The target was a bacterial acyl-CoA thioesterase, an enzyme that hydrolyzes acyl-CoA thioesters. The site spanned its C-terminal helix, the preceding loop, a neighboring strand and the end of an earlier helix.

Target sequence: MKYYSRHCVKPGDLNPAQRLFGGQLLAWIDEEAAIFAGCQMGTPMLVTKLMSEIDFISPACCGDVVEFGFEVVGIGQSSLTVHCEVRNKQTQQLIVQVEQIVFVALDANGKPTPHTKAGMSLEQARRATKRNREVRERRLAG

Starting binder, a 73-residue helical miniprotein: SAQEEENRQVLLFLIQLLQKMLKEPYTKKIEEDIAVIEEIIDMLEEDPAANPYLVDFAASLLRRAKRKHGLPN

Predicted starting complex, target first:
Amino acid sequence: MKYYSRHCVKPGDLNPAQRLFGGQLLAWIDEEAAIFAGCQMGTPMLVTKLMSEIDFISPACCGDVVEFGFEVVGIGQSSLTVHCEVRNKQTQQLIVQVEQIVFVALDANGKPTPHTKAGMSLEQARRATKRNREVRERRLAG
Amino acid sequence: SAQEEENRQVLLFLIQLLQKMLKEPYTKKIEEDIAVIEEIIDMLEEDPAANPYLVDFAASLLRRAKRKHGLPN
């Protein structure tokens, strides 16, 4: 798990019990996950389709710095699924776990669109990868 | 970059192929294709222009496909 981004918990982010408001935390998760997913899908044109199995494990308090970690756990033709963990930066204590967040890439008409390219073969993939390796090795040798 | 985009498209293709192989019974063709896929992923793991999150996911699927089909490592 690599931690992608951070937010500081401010007085305006708190509920009456002086803990980070769960709704604010979910808003940060959706925003940061969407930025992460857009990088992997190669487009900012996406929507959140699903968040499933949100587990609030421990509180965050004013002055805490929370870190957002993501992993890719699923890829469809038009979709990307990420796993999210949020922890306290200083203690590394887990605050929230979201089992899956599904994003769907959209075309100009707001319909799902592939983020994968059709027509590649395994031989084409191998040749492209070998060519890029050879170019890189020549640059390092020079 | 063009190299980063080409690597992303290769990784998405390999992931799609591995996901399909996870749903199919063993064949010699699958074993041969897994060996080529592994070669490609090994090269991409060393490439700084390869997206590490997609490489990690592809490598995870490769391990699952090898287990499903009774292949070493």

All structures and binding effects here came from a prediction model, not from laboratory measurement. Each step changed the parent sequence, meaning the best binder up to that point.

The first step was F13I+Q19V, in binder helix 1. F13 had rested against target M120, S121, L122 and A125, and Q19 had hydrogen-bonded to the target's I75 backbone. Introduced into the binder, the pair gave a severely compromised predicted affinity. I13 reached only M120, and V19 merely grazed I75. The smaller isoleucine probably could not cover the ring's footprint, though the lost hydrogen bond may also have mattered.

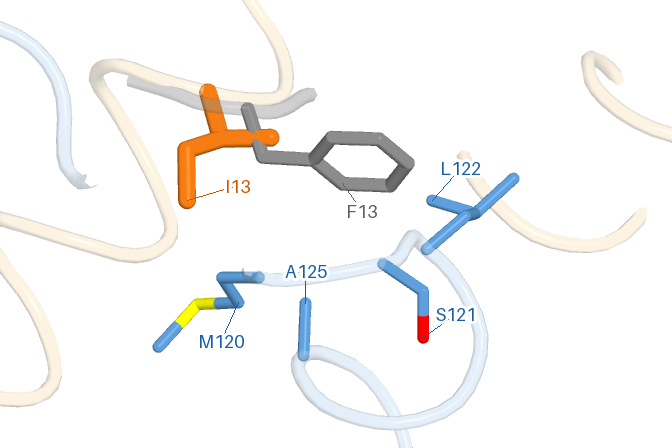
F13I beside target M120, S121, L122 and A125, with the old side chain gray, the new one orange and target residues blue. In every panel, a dashed line is a polar contact in that particular model; the text follows the consensus of the predictions, so the two can differ.

E6M+F13W changed the same phenylalanine along with E6, which had touched target A128, formed a salt bridge with R131 and hydrogen-bonded to N132. For this variant, predicted affinity fell steeply. No reliable pose emerged, so the cause was unclear: methionine cannot replace those polar bonds, and tryptophan may have been too bulky.

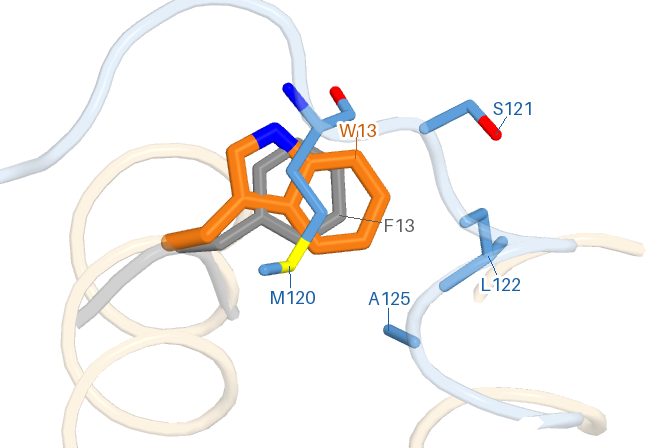
F13W laid onto the earlier design's pose, near target M120, S121, L122 and A125.

Q3M+L14Y also lay in helix 1, where Q3 had leaned on target N132 and L14 had scarcely reached L122. The changes made an equivalent binder in the model. M3 kept the N132 contact, while Y14 lay against target L122 and A125 and hydrogen-bonded to T129 and the backbone of A125 and R126. Binder I40 and M43 lost contact with T129, perhaps offsetting the gain. The parent sequence was retained.

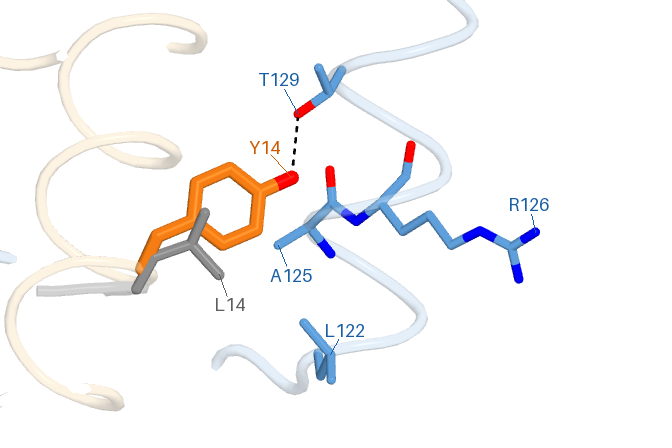
L14Y with target L122, A125, R126 and T129.

V10M+N51W replaced a helix 1 valine that had sat against target M120 and A125, and a loop asparagine hydrogen-bonded to target Q40. Following these changes, the binder was expected to bind much less tightly. The model could not place it with confidence; either larger side chain might have crowded the interface.

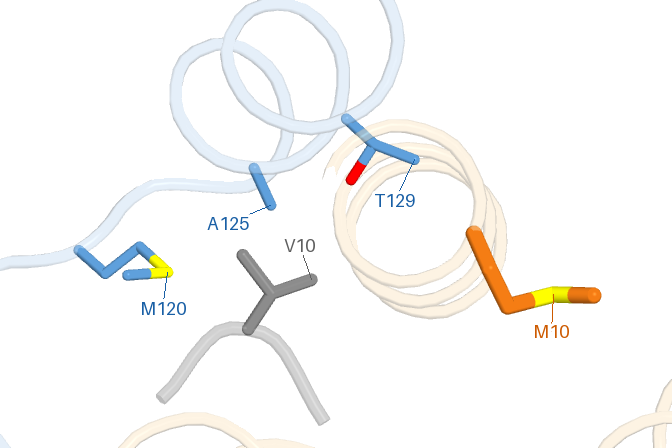
V10M laid onto the earlier design's pose, near target M120, A125 and T129.

In L17F+I41V, binder L17 had only brushed target L122, and I41, in helix 2, had made no lasting target contact. Together the changes improved predicted affinity. F17 now packed against L122, while V41 remained out of contact. The ring plausibly bridged a gap to that hydrophobic side chain, although an indirect contribution from V41 could not be excluded. This variant became the parent sequence.

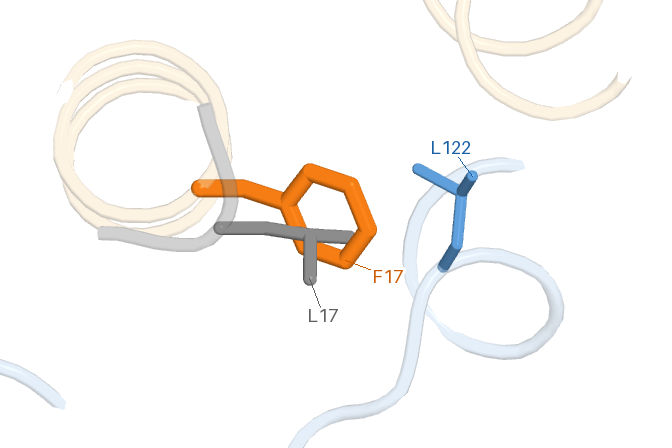
L17F beside target L122.

Q16E+D56E changed Q16, which had lain against target I75 and T116, and D56 in helix 3, which had formed a salt bridge with target K2. Computed affinity fell. E16 only skimmed Q77 and T116, and E56 lost the bridge. A charge may have been unwelcome beside I75, or the longer acid poorly placed for K2.

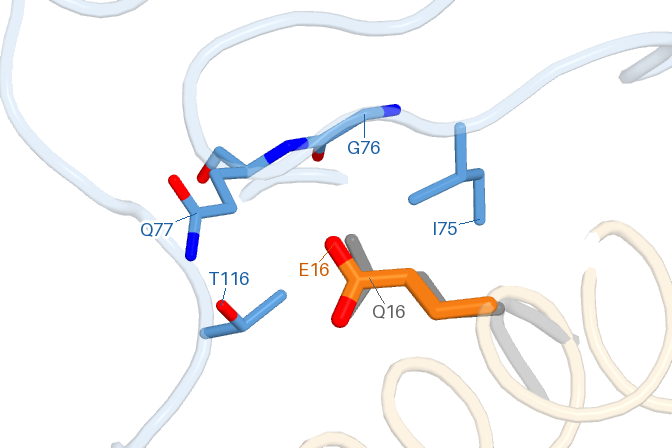
Q16E with target I75, G76, Q77 and T116.

Q16N+Q19I altered the same Q16 and the glutamine bonded to the target's I75 backbone. The model rated the result an equivalent binder, and the parent sequence stayed. I19 made no consistent contact, but N16 touched I75 and hydrogen-bonded to its backbone, apparently taking over that role. Q19 therefore seemed dispensable, at least with another amide standing in.

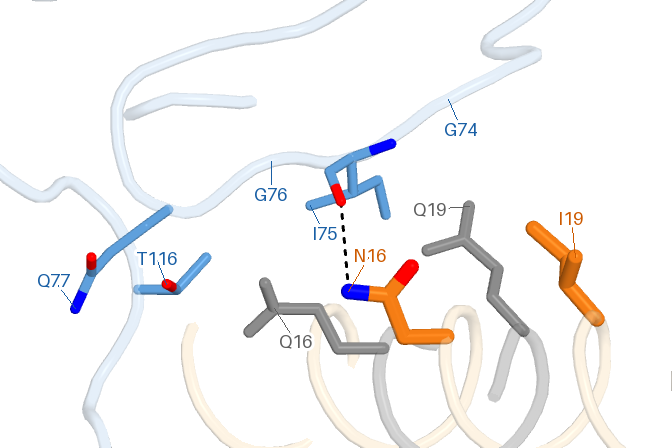
Q16N+Q19I with target G74, I75, G76, Q77 and T116.

E6Q+Q9T changed the partner of target R131 and N132, together with Q9, which had touched target T116 and K117 and hydrogen-bonded to the backbone of H115 and K117. The binder was then predicted to bind far less tightly. Q6 kept only A128, and T9 touched M120 instead of its former partners. Either the lost charge or threonine's short reach could have been responsible.

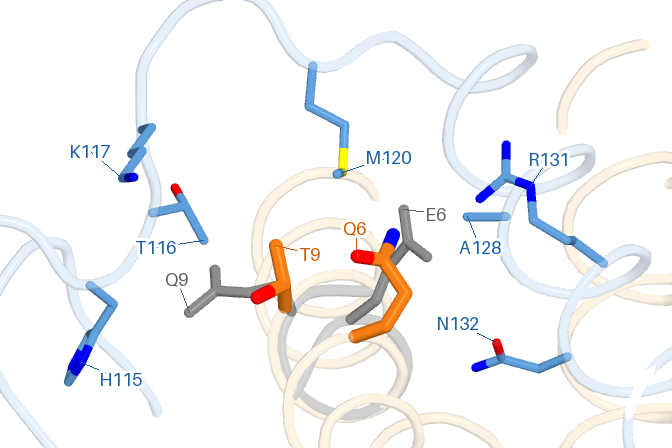
E6Q+Q9T with target H115, T116, K117, M120, A128, R131 and N132.

E6Y+N51A replaced that glutamate again, along with the asparagine bonded to target Q40. The pair badly compromised modelled affinity. Y6 touched only A128, A51 had no stable partner, and binder V10 and F13 lost target A125. Removing polar anchors at separate ends of the site may have loosened the packing between them.

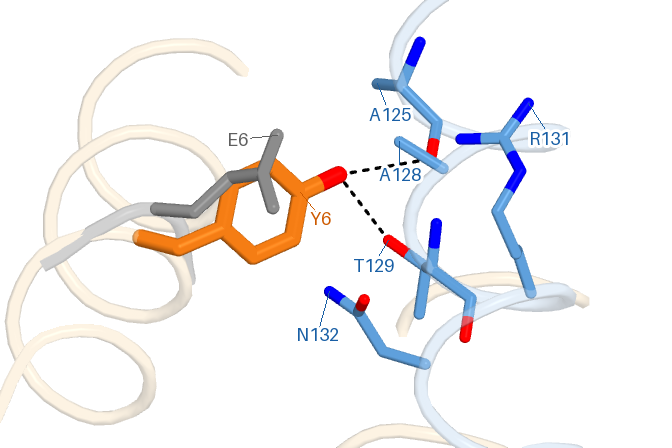
E6Y with target A125, A128, T129, R131 and N132.

E6T+R8T paired another replacement of E6 with one of R8, which had hydrogen-bonded to the backbone of target Q40 and M41. Predicted affinity dropped sharply. T6 hardly reached A128 and N132, and T8 hardly reached Q40. Threonine was probably too short for either job, and it is also a poorer helix former.

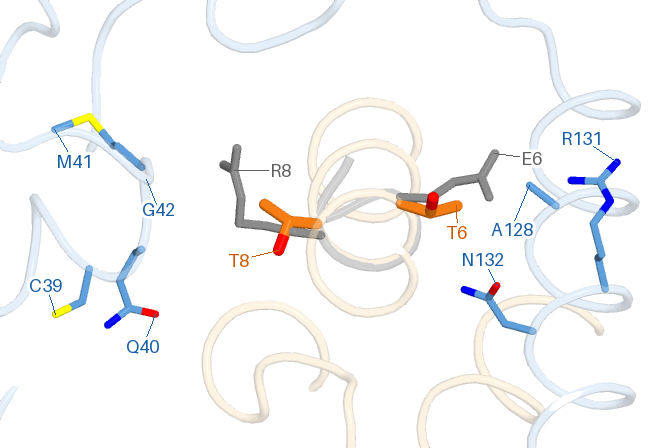
E6T+R8T with target Q40, M41, G42, A128, R131 and N132.

In L12R+V36P, binder L12 had nestled against target I75, H115 and T116, and V36, in helix 2, against R126. The changes made a much poorer binder in the model, with no trustworthy pose. A charge in a packed position and a proline within a helix were both plausible causes.

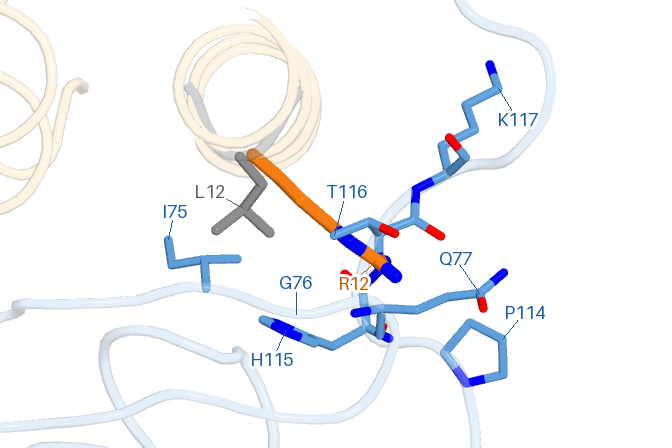
L12R laid onto the earlier design's pose, near target I75, H115, T116 and K117.

R8A+P48A removed the arginine bonded to the target's Q40 and M41 backbone and a loop proline that had rested on target R136. Binding was expected to be far weaker. Neither alanine held a target contact, and binder Q9 lost its hydrogen bond to K117. R8 may have helped position its neighbor, while losing the proline may have relaxed the loop.

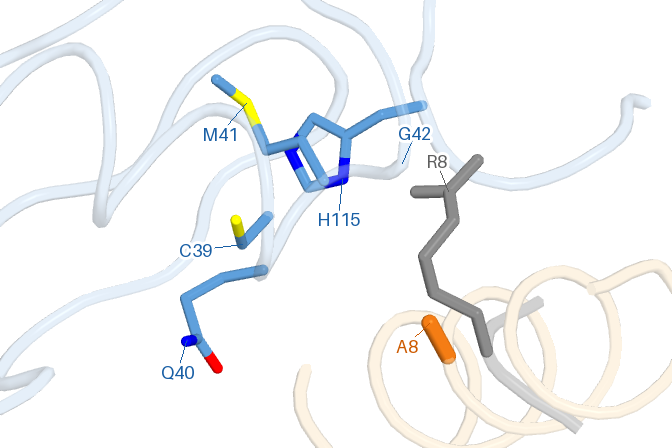
R8A with target C39, Q40, M41, G42 and H115.

R8N+Y53S changed that arginine and Y53, in helix 3, which had lain across target K2, F36 and Q40. The pair compromised predicted affinity. N8 found no steady partner, whereas S53 still touched F36 and gained a hydrogen bond to target Y4. The loss was consistent with position 8 needing arginine's reach, though the serine's share was unknown.

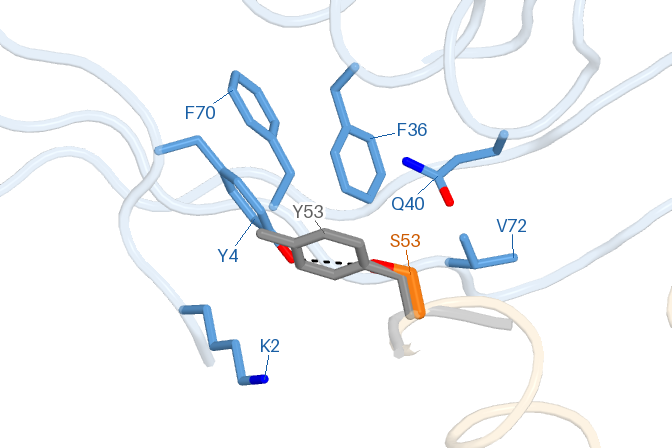
Y53S with target K2, Y4, F36 and Q40.

L12N+D33V replaced the leucine against target I75, H115 and T116, and a helix 2 aspartate that had touched target L122. Computed affinity fell a long way. N12 kept only I75, and V33 was barely in contact with L122. A polar amide probably filled the leucine's space poorly, but both changes thinned the packing.

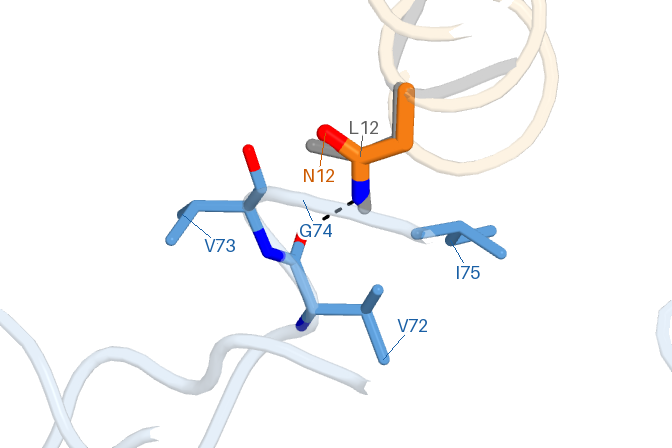
L12N, with the old binder laid onto the new pose, near target V72, V73, G74 and I75.

F13L+Y53R changed the ring on target M120 through A125 and the tyrosine on K2, F36 and Q40. This made a far poorer predicted binder. L13, like isoleucine earlier, retained only M120. R53 hydrogen-bonded to target Y4 and touched F36, but brought its positive charge close to K2. Lost packing and repulsion may both have contributed.

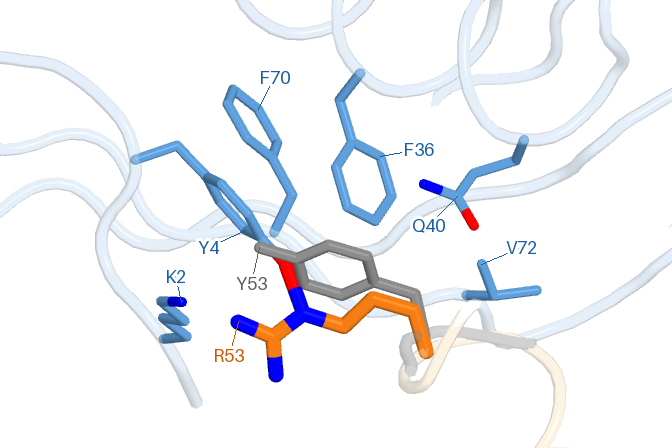
Y53R with target K2, Y4, F36 and Q40.

I40Y+Y53K altered the same tyrosine and binder I40, which had fitted against target A125, R126 and T129. The variant was predicted to bind much less tightly, and its placement was uncertain. Tyrosine may have overfilled the space between the helices, and lysine could again have put like charges together at K2.

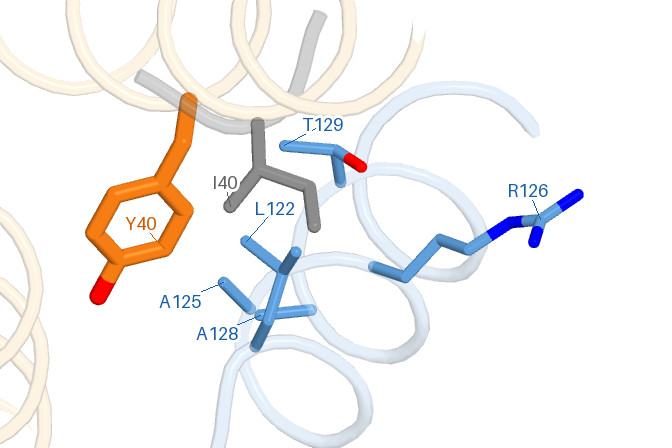
I40Y with target L122, A125, R126, A128 and T129.

L12I+Y53D revisited the leucine on target I75, H115 and T116 and the tyrosine on K2, F36 and Q40. Introduced together, they improved predicted affinity. I12 kept the leucine's partners, while D53 hydrogen-bonded to target Y4 and still touched F36 and Q40. An acid may have suited the surroundings of K2, although it formed no salt bridge, and neither change was tested alone. This variant became the parent sequence.

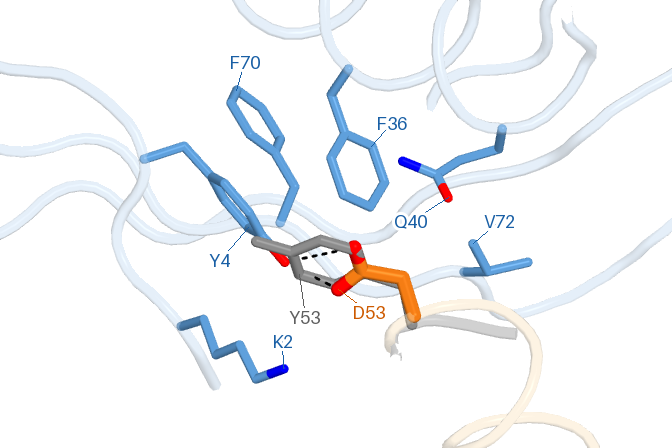
Y53D with target K2, Y4, F36 and Q40.

The best design overall thus carried L12I+L17F+I41V+Y53D. It was predicted to bind far better than the starting binder, with a confidently modelled interface.

Final sequence: SAQEEENRQVLIFLIQFLQKMLKEPYTKKIEEDIAVIEEIVDMLEEDPAANPDLVDFAASLLRRAKRKHGLPN

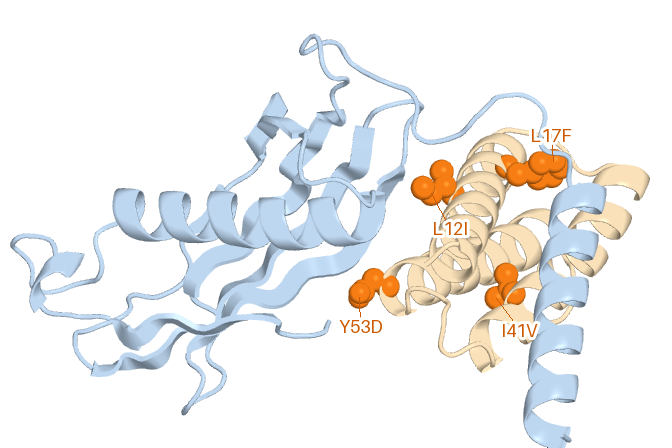
The whole final complex, with the target pale blue, the binder pale orange and side chains that differ from the start as orange spheres.

Because changes always came in pairs, the preferences at individual positions remained inferences. The predictions favored a hydrophobic center: phenylalanines at binder positions 13 and 17 against the target surface around L122, an aliphatic residue at 12 against target I75, H115 and T116, and the compact V10 and I40 along the target's C-terminal helix. Around that center, they favored binder E6 near target R131 and N132, the long R8 and Q9 reaching target backbone, and a neutral amide at 16 or 19 for the backbone near I75. Toward target K2, Y4 and Q40, they favored N51 and aspartates at 53 and 56. They argued against replacing E6, R8 or F13, placing polar or charged residues at 12, enlarging 10 or 40, putting proline in helix 2, and bringing a positive charge near target K2.